Nanobody designs against a UbiC transcription regulator-associated domain

The binder covered the N-terminal strand of a UbiC transcription regulator-associated domain-containing protein from Actinomycetes, along with neighbouring loops and helices. This surface mixed exposed backbone, hydrophobic side chains and charges of both signs.

Target: MLRVTRVRLVEAEPIAIERLELPAALMPGLRPADMETGNFYQLLRERHDIHVAEATQTLEPSVTDPEQADLLDVPPYFPIMCVERTTQDTAGRTIEHARSVYRGDRYRITSKLHFDHTSG

Starting nanobody: QVQLVESGGGLVQAGGSLRLACIASGRSSGLLMNAWFRQAPGKEREFVAAIDRLDDETYYGESVKGRFTISRDNAKNTVYLQMNRLKPEDTAVYFCAASNDAWFDTTYPEDYRFWGQGTQVTVSS

This is the structural model for those sequences.
């Protein structure tokens, strides 16, 4: 398992700390540039024939600890969103385990809810 | 902008010691990996040492292992390279580097985003 930690920068401002664990044997030759935001799963499909099937994601609000506050350049006990995700491919192999911490003022989830009056 | 400035280079006799410092200024809070590379005339840039800010894990090139020690002082935003038992082969320009990634392979210069201008170390016999 490869362990990678990244501080995400937007216009030189740190907005997130990401910790990834990746199976090296399934994805040889990864470089930091390959982990640029947007299309990691597409890269896995195209370069390594890895097809993502499902993921479980947990979101939990919290506040920074001292190291997180230092890395994100924010005050102590600053609001954050902790996101943990485990992703499996179509063969049932775990291909990514990610723990990310986002500045709370830089993270939003929008959901539409549909209510079925005939059930439950 | 992050700025890295090296200091502590100079002329020293073989068997001697030097301590290099790399001082980070500007917005350095997101830097996770600090490293030293060196370049002798006519040669490619060689990995010397690296330190992971998160758990203080250290990495060394084979030619310097056991003689050089990398360390950091977060309060001063400074990374040090203690060079002991210096040899004429250690003669080079030493560069400080940094990245906002802590990657499993620390030895590739291409993976470091920020670089100092270098400091000359000359080891005479």
């Amino acid at each position: 398992m490869l362990r990678v930690t990244r501080v995400r920068l937007v216009e030189a401002e740190p907005i997130a700390i990401e910790r990834l664990e990746l199976p090296a044997a399934l994805m040889p030759g990864l470089r930091p540039a390959d982990m640029e935001t947007g299309n990691f799963y597409q890269l896995l499909r195209e370069r390594h024939d890895i097809h993502v099937a499902e993921a479980t994601q947990t979101l939990e609000p919290s506040v920074t600890d001292p190291e997180q506050a230092d890395l994100l350049d924010v005050p102590p006990y600053f609001p954050i969103m902790c996101v943990e995700r485990t992703t499996q491919d179509t063969a049932g192999r775990t291909i990514e385990h990610a723990r990310s911490v986002y500045r709370g003022d830089r993270y939003r989830i929008t959901s539409k809810l549909h209510f079925d009056h005939t059930s439950g | 902008q992050v700025q890295l400035v090296e200091s502590g280079g100079g002329l020293v006799q073989a068997g001697g010691s030097l301590r290099l410092a790399c001082i980070a200024s500007g917005r350095s809070s997101g830097l996770l990996m600090n490293a030293w590379f060196r370049q002798a005339p006519g040669k490619e840039r060689e990995f010397v040492a690296a330190i992971d800010r998160l758990d203080d894990e250290t990495y060394y090139g084979e030619s310097v292992k056991g003689r050089f020690t990398i360390s950091r002082d977060n309060a001063k935003n400074t990374v040090y390279l203690q060079m002991n038992r210096l040899k004429p082969e250690d003669t080079a320009v030493y560069f400080c580097a940094a990245s906002n990634d802590a990657w499993f392979d620390t030895t590739y210069p291409e993976d470091y985003r920020f670089w100092g201008q270098g400091t000359q170390v000359t080891v005479s016999s």

All structures and mutation effects were computed, not measured. Residues are numbered sequentially along each chain, without an antibody scheme. The template means the best design so far, initially the starting nanobody.

Design 1. N100->H, in CDR3, was predicted to bind better than the template. Histidine kept the backbone hydrogen bond to target V7 and the contact with L9, but gave up asparagine's other V7 contacts. CDR1 also shifted, with binder S29 gaining a hydrogen bond to target D73, so the benefit may have been partly indirect. This became the template.

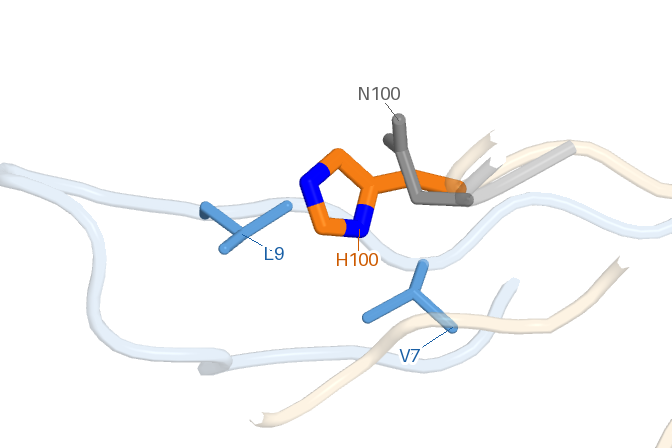
N100->H beside target V7 and L9, with the old side chain gray, the new one orange and target residues blue. Only one of the repeated predictions is pictured each time, with dashes for its possible hydrogen bonds; the text follows the consensus of the predictions, so the two can differ.

Design 2. After L32->V + F104->R, predicted binding fell. In CDR1, valine still reached target T5, V7 and L71. In CDR3, arginine gave up phenylalanine's hydrophobic contacts with target L2 and V4 and sat beside target R3. Repulsion there may have outweighed a new backbone hydrogen bond, though the shorter valine could also have contributed. The template stayed.

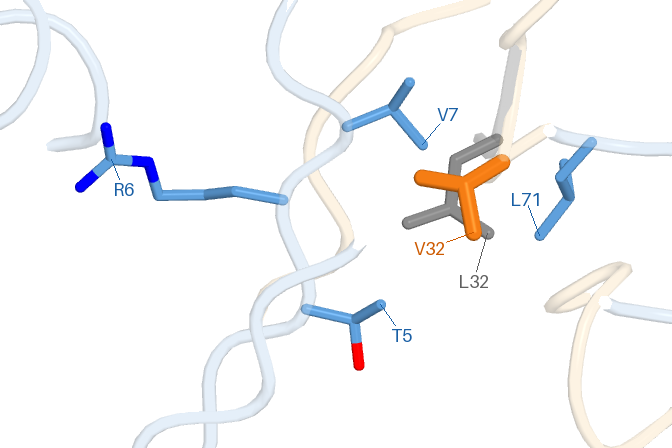
L32->V with target T5, R6, V7 and L71.

Design 3. Relative to the template, A102->T + Y108->R was predicted to bind far worse. Threonine kept the backbone pairing with target T5 and added another hydrogen bond to it. Tyrosine had rested against target R31, so its replacement brought positive charges together, a plausible but unisolated cause. Binder L32 also lost touch with target V7. Neither CDR3 mutation was kept.

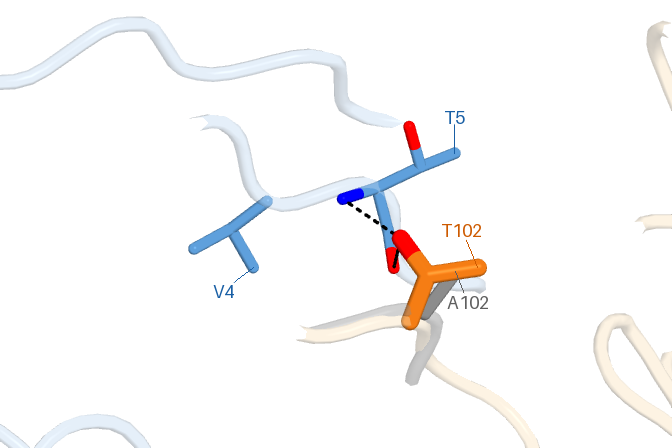
A102->T with target V4 and T5.

Design 4. The S29->N + D101->I variant was expected to bind more strongly than the template. Aspartate had lain against target R6 but close to the like-charged E36. Isoleucine removed that conflict and contacted target V4, R6 and P32, suggesting that this spot suited a hydrophobic group. Asparagine traded serine's hydrogen bond with target D73 for bonds to D70 and its backbone. Either change could have helped, and both entered the template.

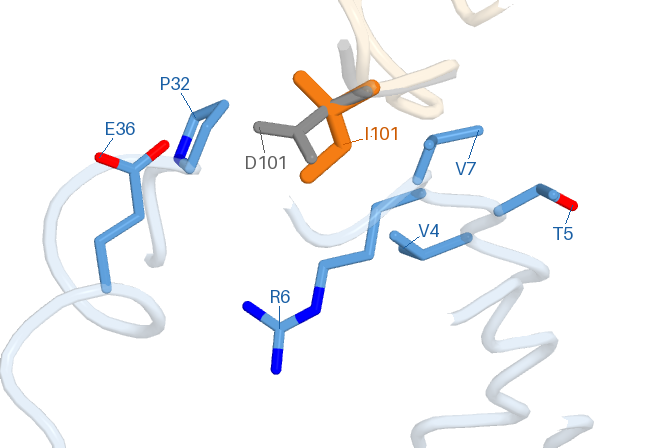
D101->I among target V4, R6, P32 and E36.

Design 5. With A102->V + T106->P, predicted affinity held about steady. Valine preserved the hydrogen bond to target T5, which needed only the backbone, and position 106 made no lasting target contact as either residue. Binder R27 lost its hydrogen bond to target A12 without evident cost. The template was unchanged.

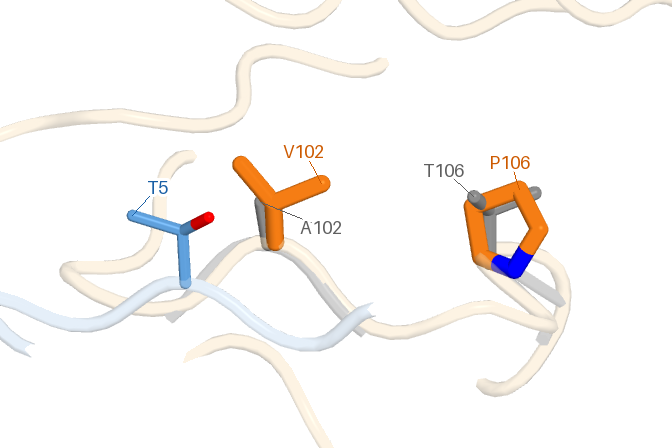
A102->V + T106->P with target T5.

Design 6. G30->P + R53->G + L54->K + E110->L was a large predicted setback. The variant could not be placed reliably, leaving only the old contacts to interpret. In CDR2, R53 had formed a salt bridge with target D70, and L54 had lain against T5 and E67. Binder G30 and E110 had only grazed the target. Losing the bridge or stiffening CDR1 with proline might have been responsible. The design was dropped.

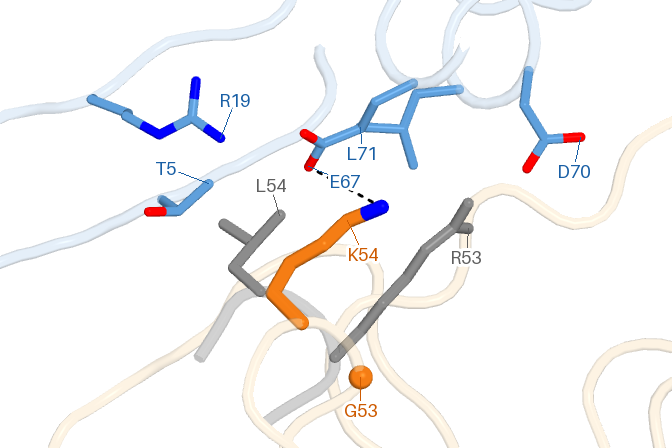
R53->G + L54->K near target T5, E67, D70 and L71.

Design 7. Between the template and L32->K + I101->L + E110->Q + D111->L, the prediction favored the template by far. Again, no dependable binding position emerged. Lysine put a charge where leucine had nestled among target T5, R6, V7 and L71, while replacing D111 removed the salt bridge partner of target R31. Both looked costlier than the conservative swaps at 101 and 110, but the effects could not be separated.

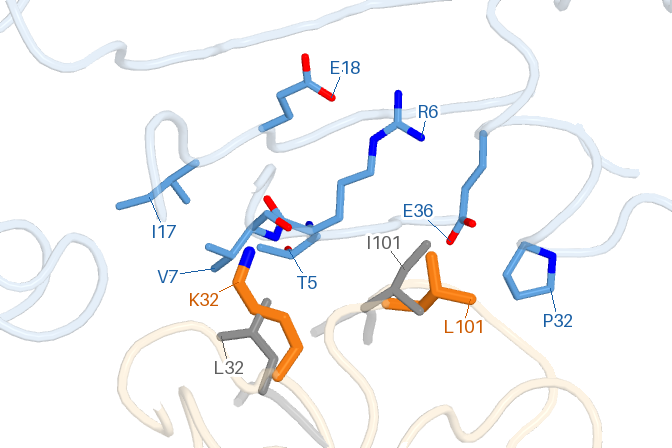
L32->K + I101->L laid onto the earlier design's pose, near target T5, R6, V7 and P32.

Design 8. Predicted binding dropped after A102->S + E110->W. Serine retained the backbone bond to target T5, and tryptophan, like glutamate, only brushed target R31. Elsewhere, binder R27 lost its bond to target A12 and I101 slipped from target V4. These small changes did not clearly explain the decline, and the template stayed.

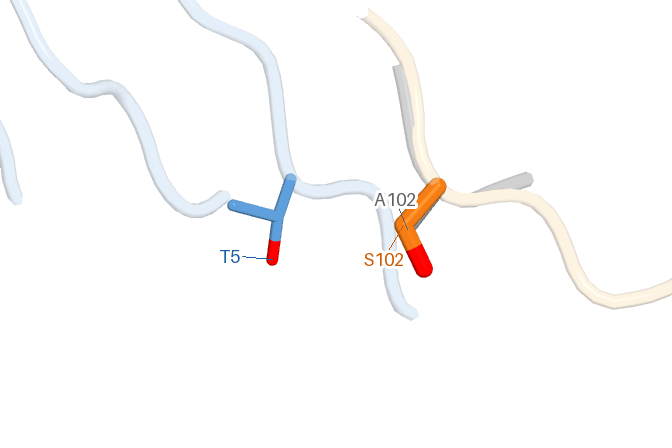
A102->S with target T5.

Design 9. R27->Y + N29->I + G30->A + W103->Y was expected to bind far worse than the template. Its placement on the target was uncertain. The CDR1 mutations replaced residues that had hydrogen-bonded to target A12 and D70. W103 had filled a largely hydrophobic site formed by target V4, L30, R31, P32 and M35, which the smaller tyrosine might have covered less well. None was carried forward.

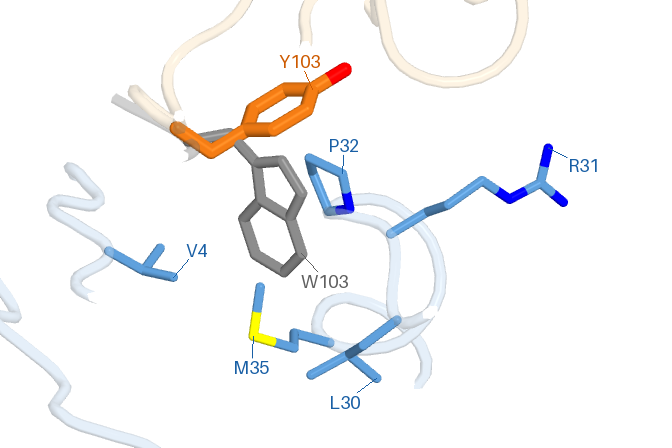
W103->Y among target V4, L30, R31, P32 and M35.

Design 10. The R27->H + L54->T + I101->V + W103->L variant was modelled as a weaker binder than the template, and it docked differently. H27 had no lasting target contact, and T54 moved to target R8, V10 and I15. V101 met target R106, Y107 and R108, with L103 also against that R108. Shrinking both hydrophobic CDR3 residues may have loosened the hold on the original site. The template remained.

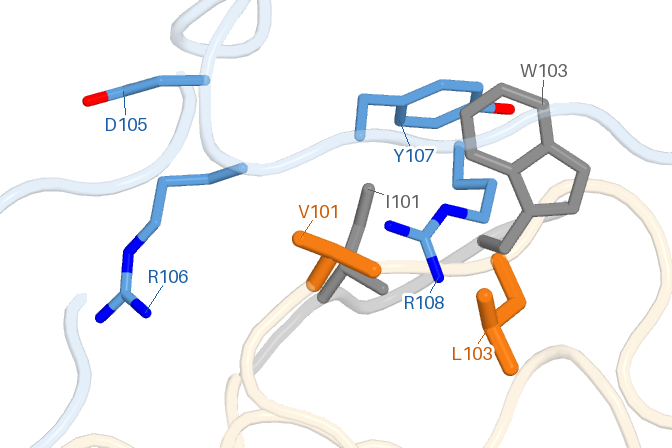
I101->V + W103->L near target D105, R106, Y107 and R108, with the old binder laid onto the new pose.

Design 11. With N29->Q + R53->Y + A102->E + W103->A, predicted affinity fell sharply. Glutamine lost the hydrogen bonds to target D70, and tyrosine lost the salt bridge to it, while E102 kept the backbone pairing with target T5. Alanine reached only V4 and P32 of the tryptophan's site. Binder F104 moved onto target L30, R31 and P32, apparently without making up for these combined losses. The design was set aside.

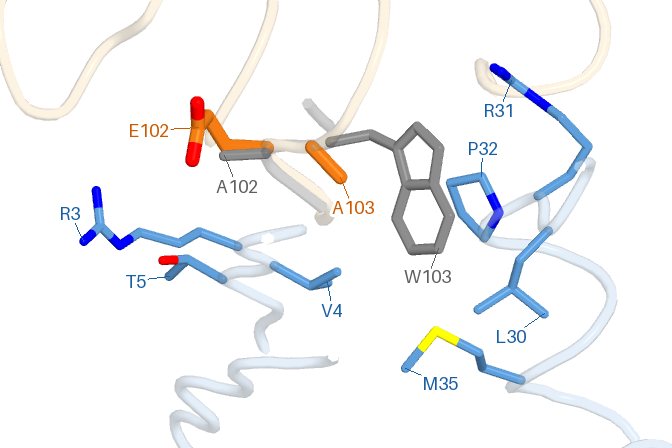
A102->E + W103->A with target V4, T5, L30, R31, P32 and M35.

Design 12. R27->T + L32->R + L54->T + F104->L was predicted to be a major step back, and yielded no trustworthy complex. Arginine at 32 would have brought a positive charge into a partly hydrophobic site beside target R6. The other mutations shortened side chains that had touched target A12 and E13, T5 and E67, and L2 and V4, respectively. No single cause could be assigned, and the template stood.

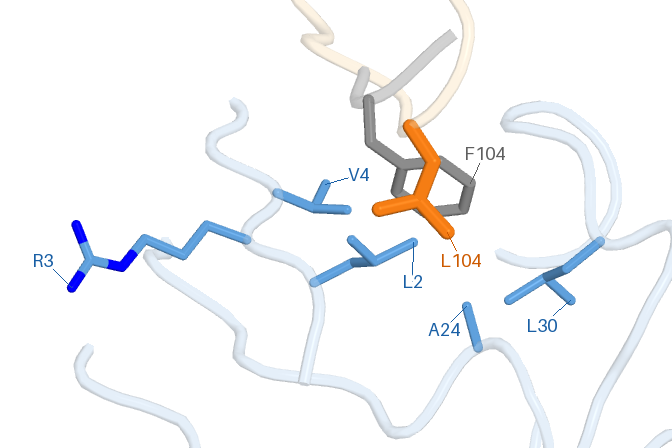
F104->L laid onto the earlier design's pose, near target L2, R3 and V4.

Design 13. Between the template and D52->N + R53->K + I101->L + T107->S, neither was clearly the better predicted binder. Lysine maintained the salt bridge to target D70 but lost contact with L71. Leucine still met target R6 and P32, though not V4. Positions 52 and 107 stayed clear of the target. Keeping the charge at 53 and the hydrophobicity at 101 apparently sufficed. The template was retained.

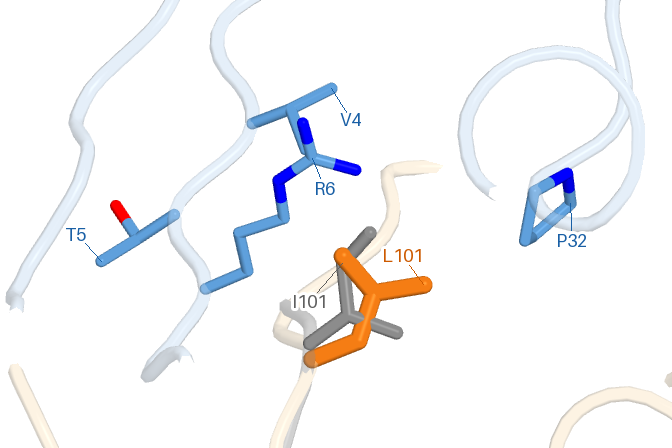
I101->L with target V4, R6 and P32.

Design 14. Predicted binding improved after G30->N + M33->R + R53->K + F104->P. Asparagine settled against target V7 and L71, which glycine had only skimmed. Lysine held both D70 and L71 of the target, and position 33 made no lasting contact before or after. Proline touched target L2 and R3 rather than L2 and V4, and may have steadied CDR3. Binder W103 now also reached target L2, and R27 gained a salt bridge with target D73. No mutation could be credited alone, and all entered the template.

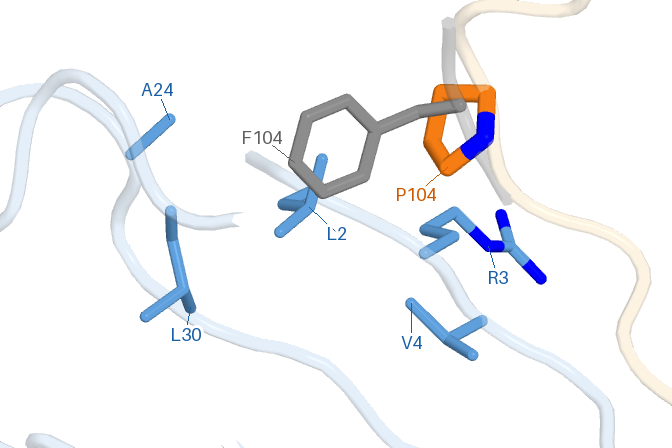
F104->P with target L2, R3 and V4.

Design 15. Relative to the template, A102->Q + Y108->W was predicted to bind about the same. Glutamine kept the backbone bond to target T5, and tryptophan lay against target R31 as tyrosine had, suggesting that either aromatic ring suited that arginine. The template stayed.

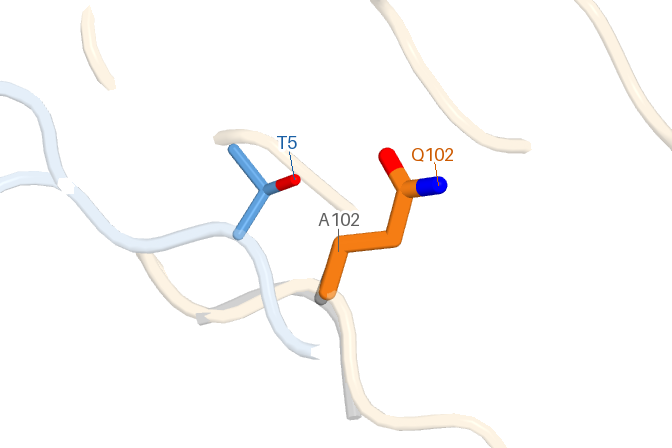
A102->Q with target T5.

The best overall was design 14, carrying S29->N + G30->N + M33->R + R53->K + N100->H + D101->I + F104->P. Its interface was modelled with confidence, and it was predicted to bind far better than the starting nanobody.

Final nanobody: QVQLVESGGGLVQAGGSLRLACIASGRSNNLLRNAWFRQAPGKEREFVAAIDKLDDETYYGESVKGRFTISRDNAKNTVYLQMNRLKPEDTAVYFCAASHIAWPDTTYPEDYRFWGQGTQVTVSS

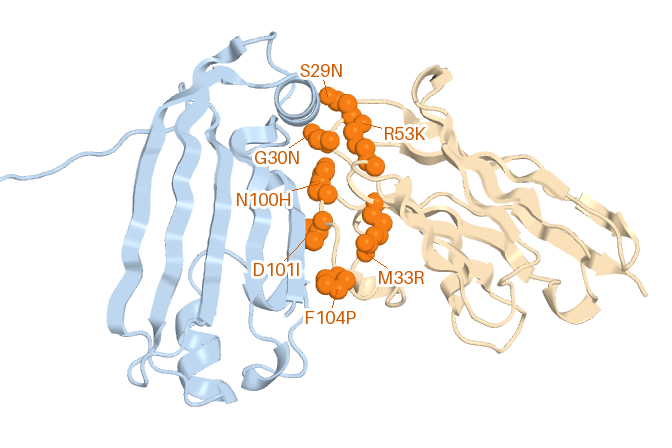
The final complex, with the target pale blue, the binder pale orange and side chains that differ from the start as orange spheres.

The predictions favored a CDR3 that paired its backbone with the target's strand, at V7 through H100 and at T5 through position 102, where alanine, valine and glutamine all appeared acceptable. They favored isoleucine or leucine at 101 against target R6, and tryptophan at 103 in the site around target V4, L30 and M35. Proline was accommodated at 104. Target R31 was best matched by an aromatic ring at 108 and aspartate at 111. Around target D70 and L71, the preferred binder had asparagines at 29 and 30, leucines at 32 and 54, and a positive charge at 53, with R27 reaching target D73.

The predictions argued against positive charges facing the target's arginines from positions 32, 104 or 108, against shrinking W103, and against giving up the salt bridges to target D70 and R31. Only N100->H was tested alone, so the other preferences remained inferences from combined mutations.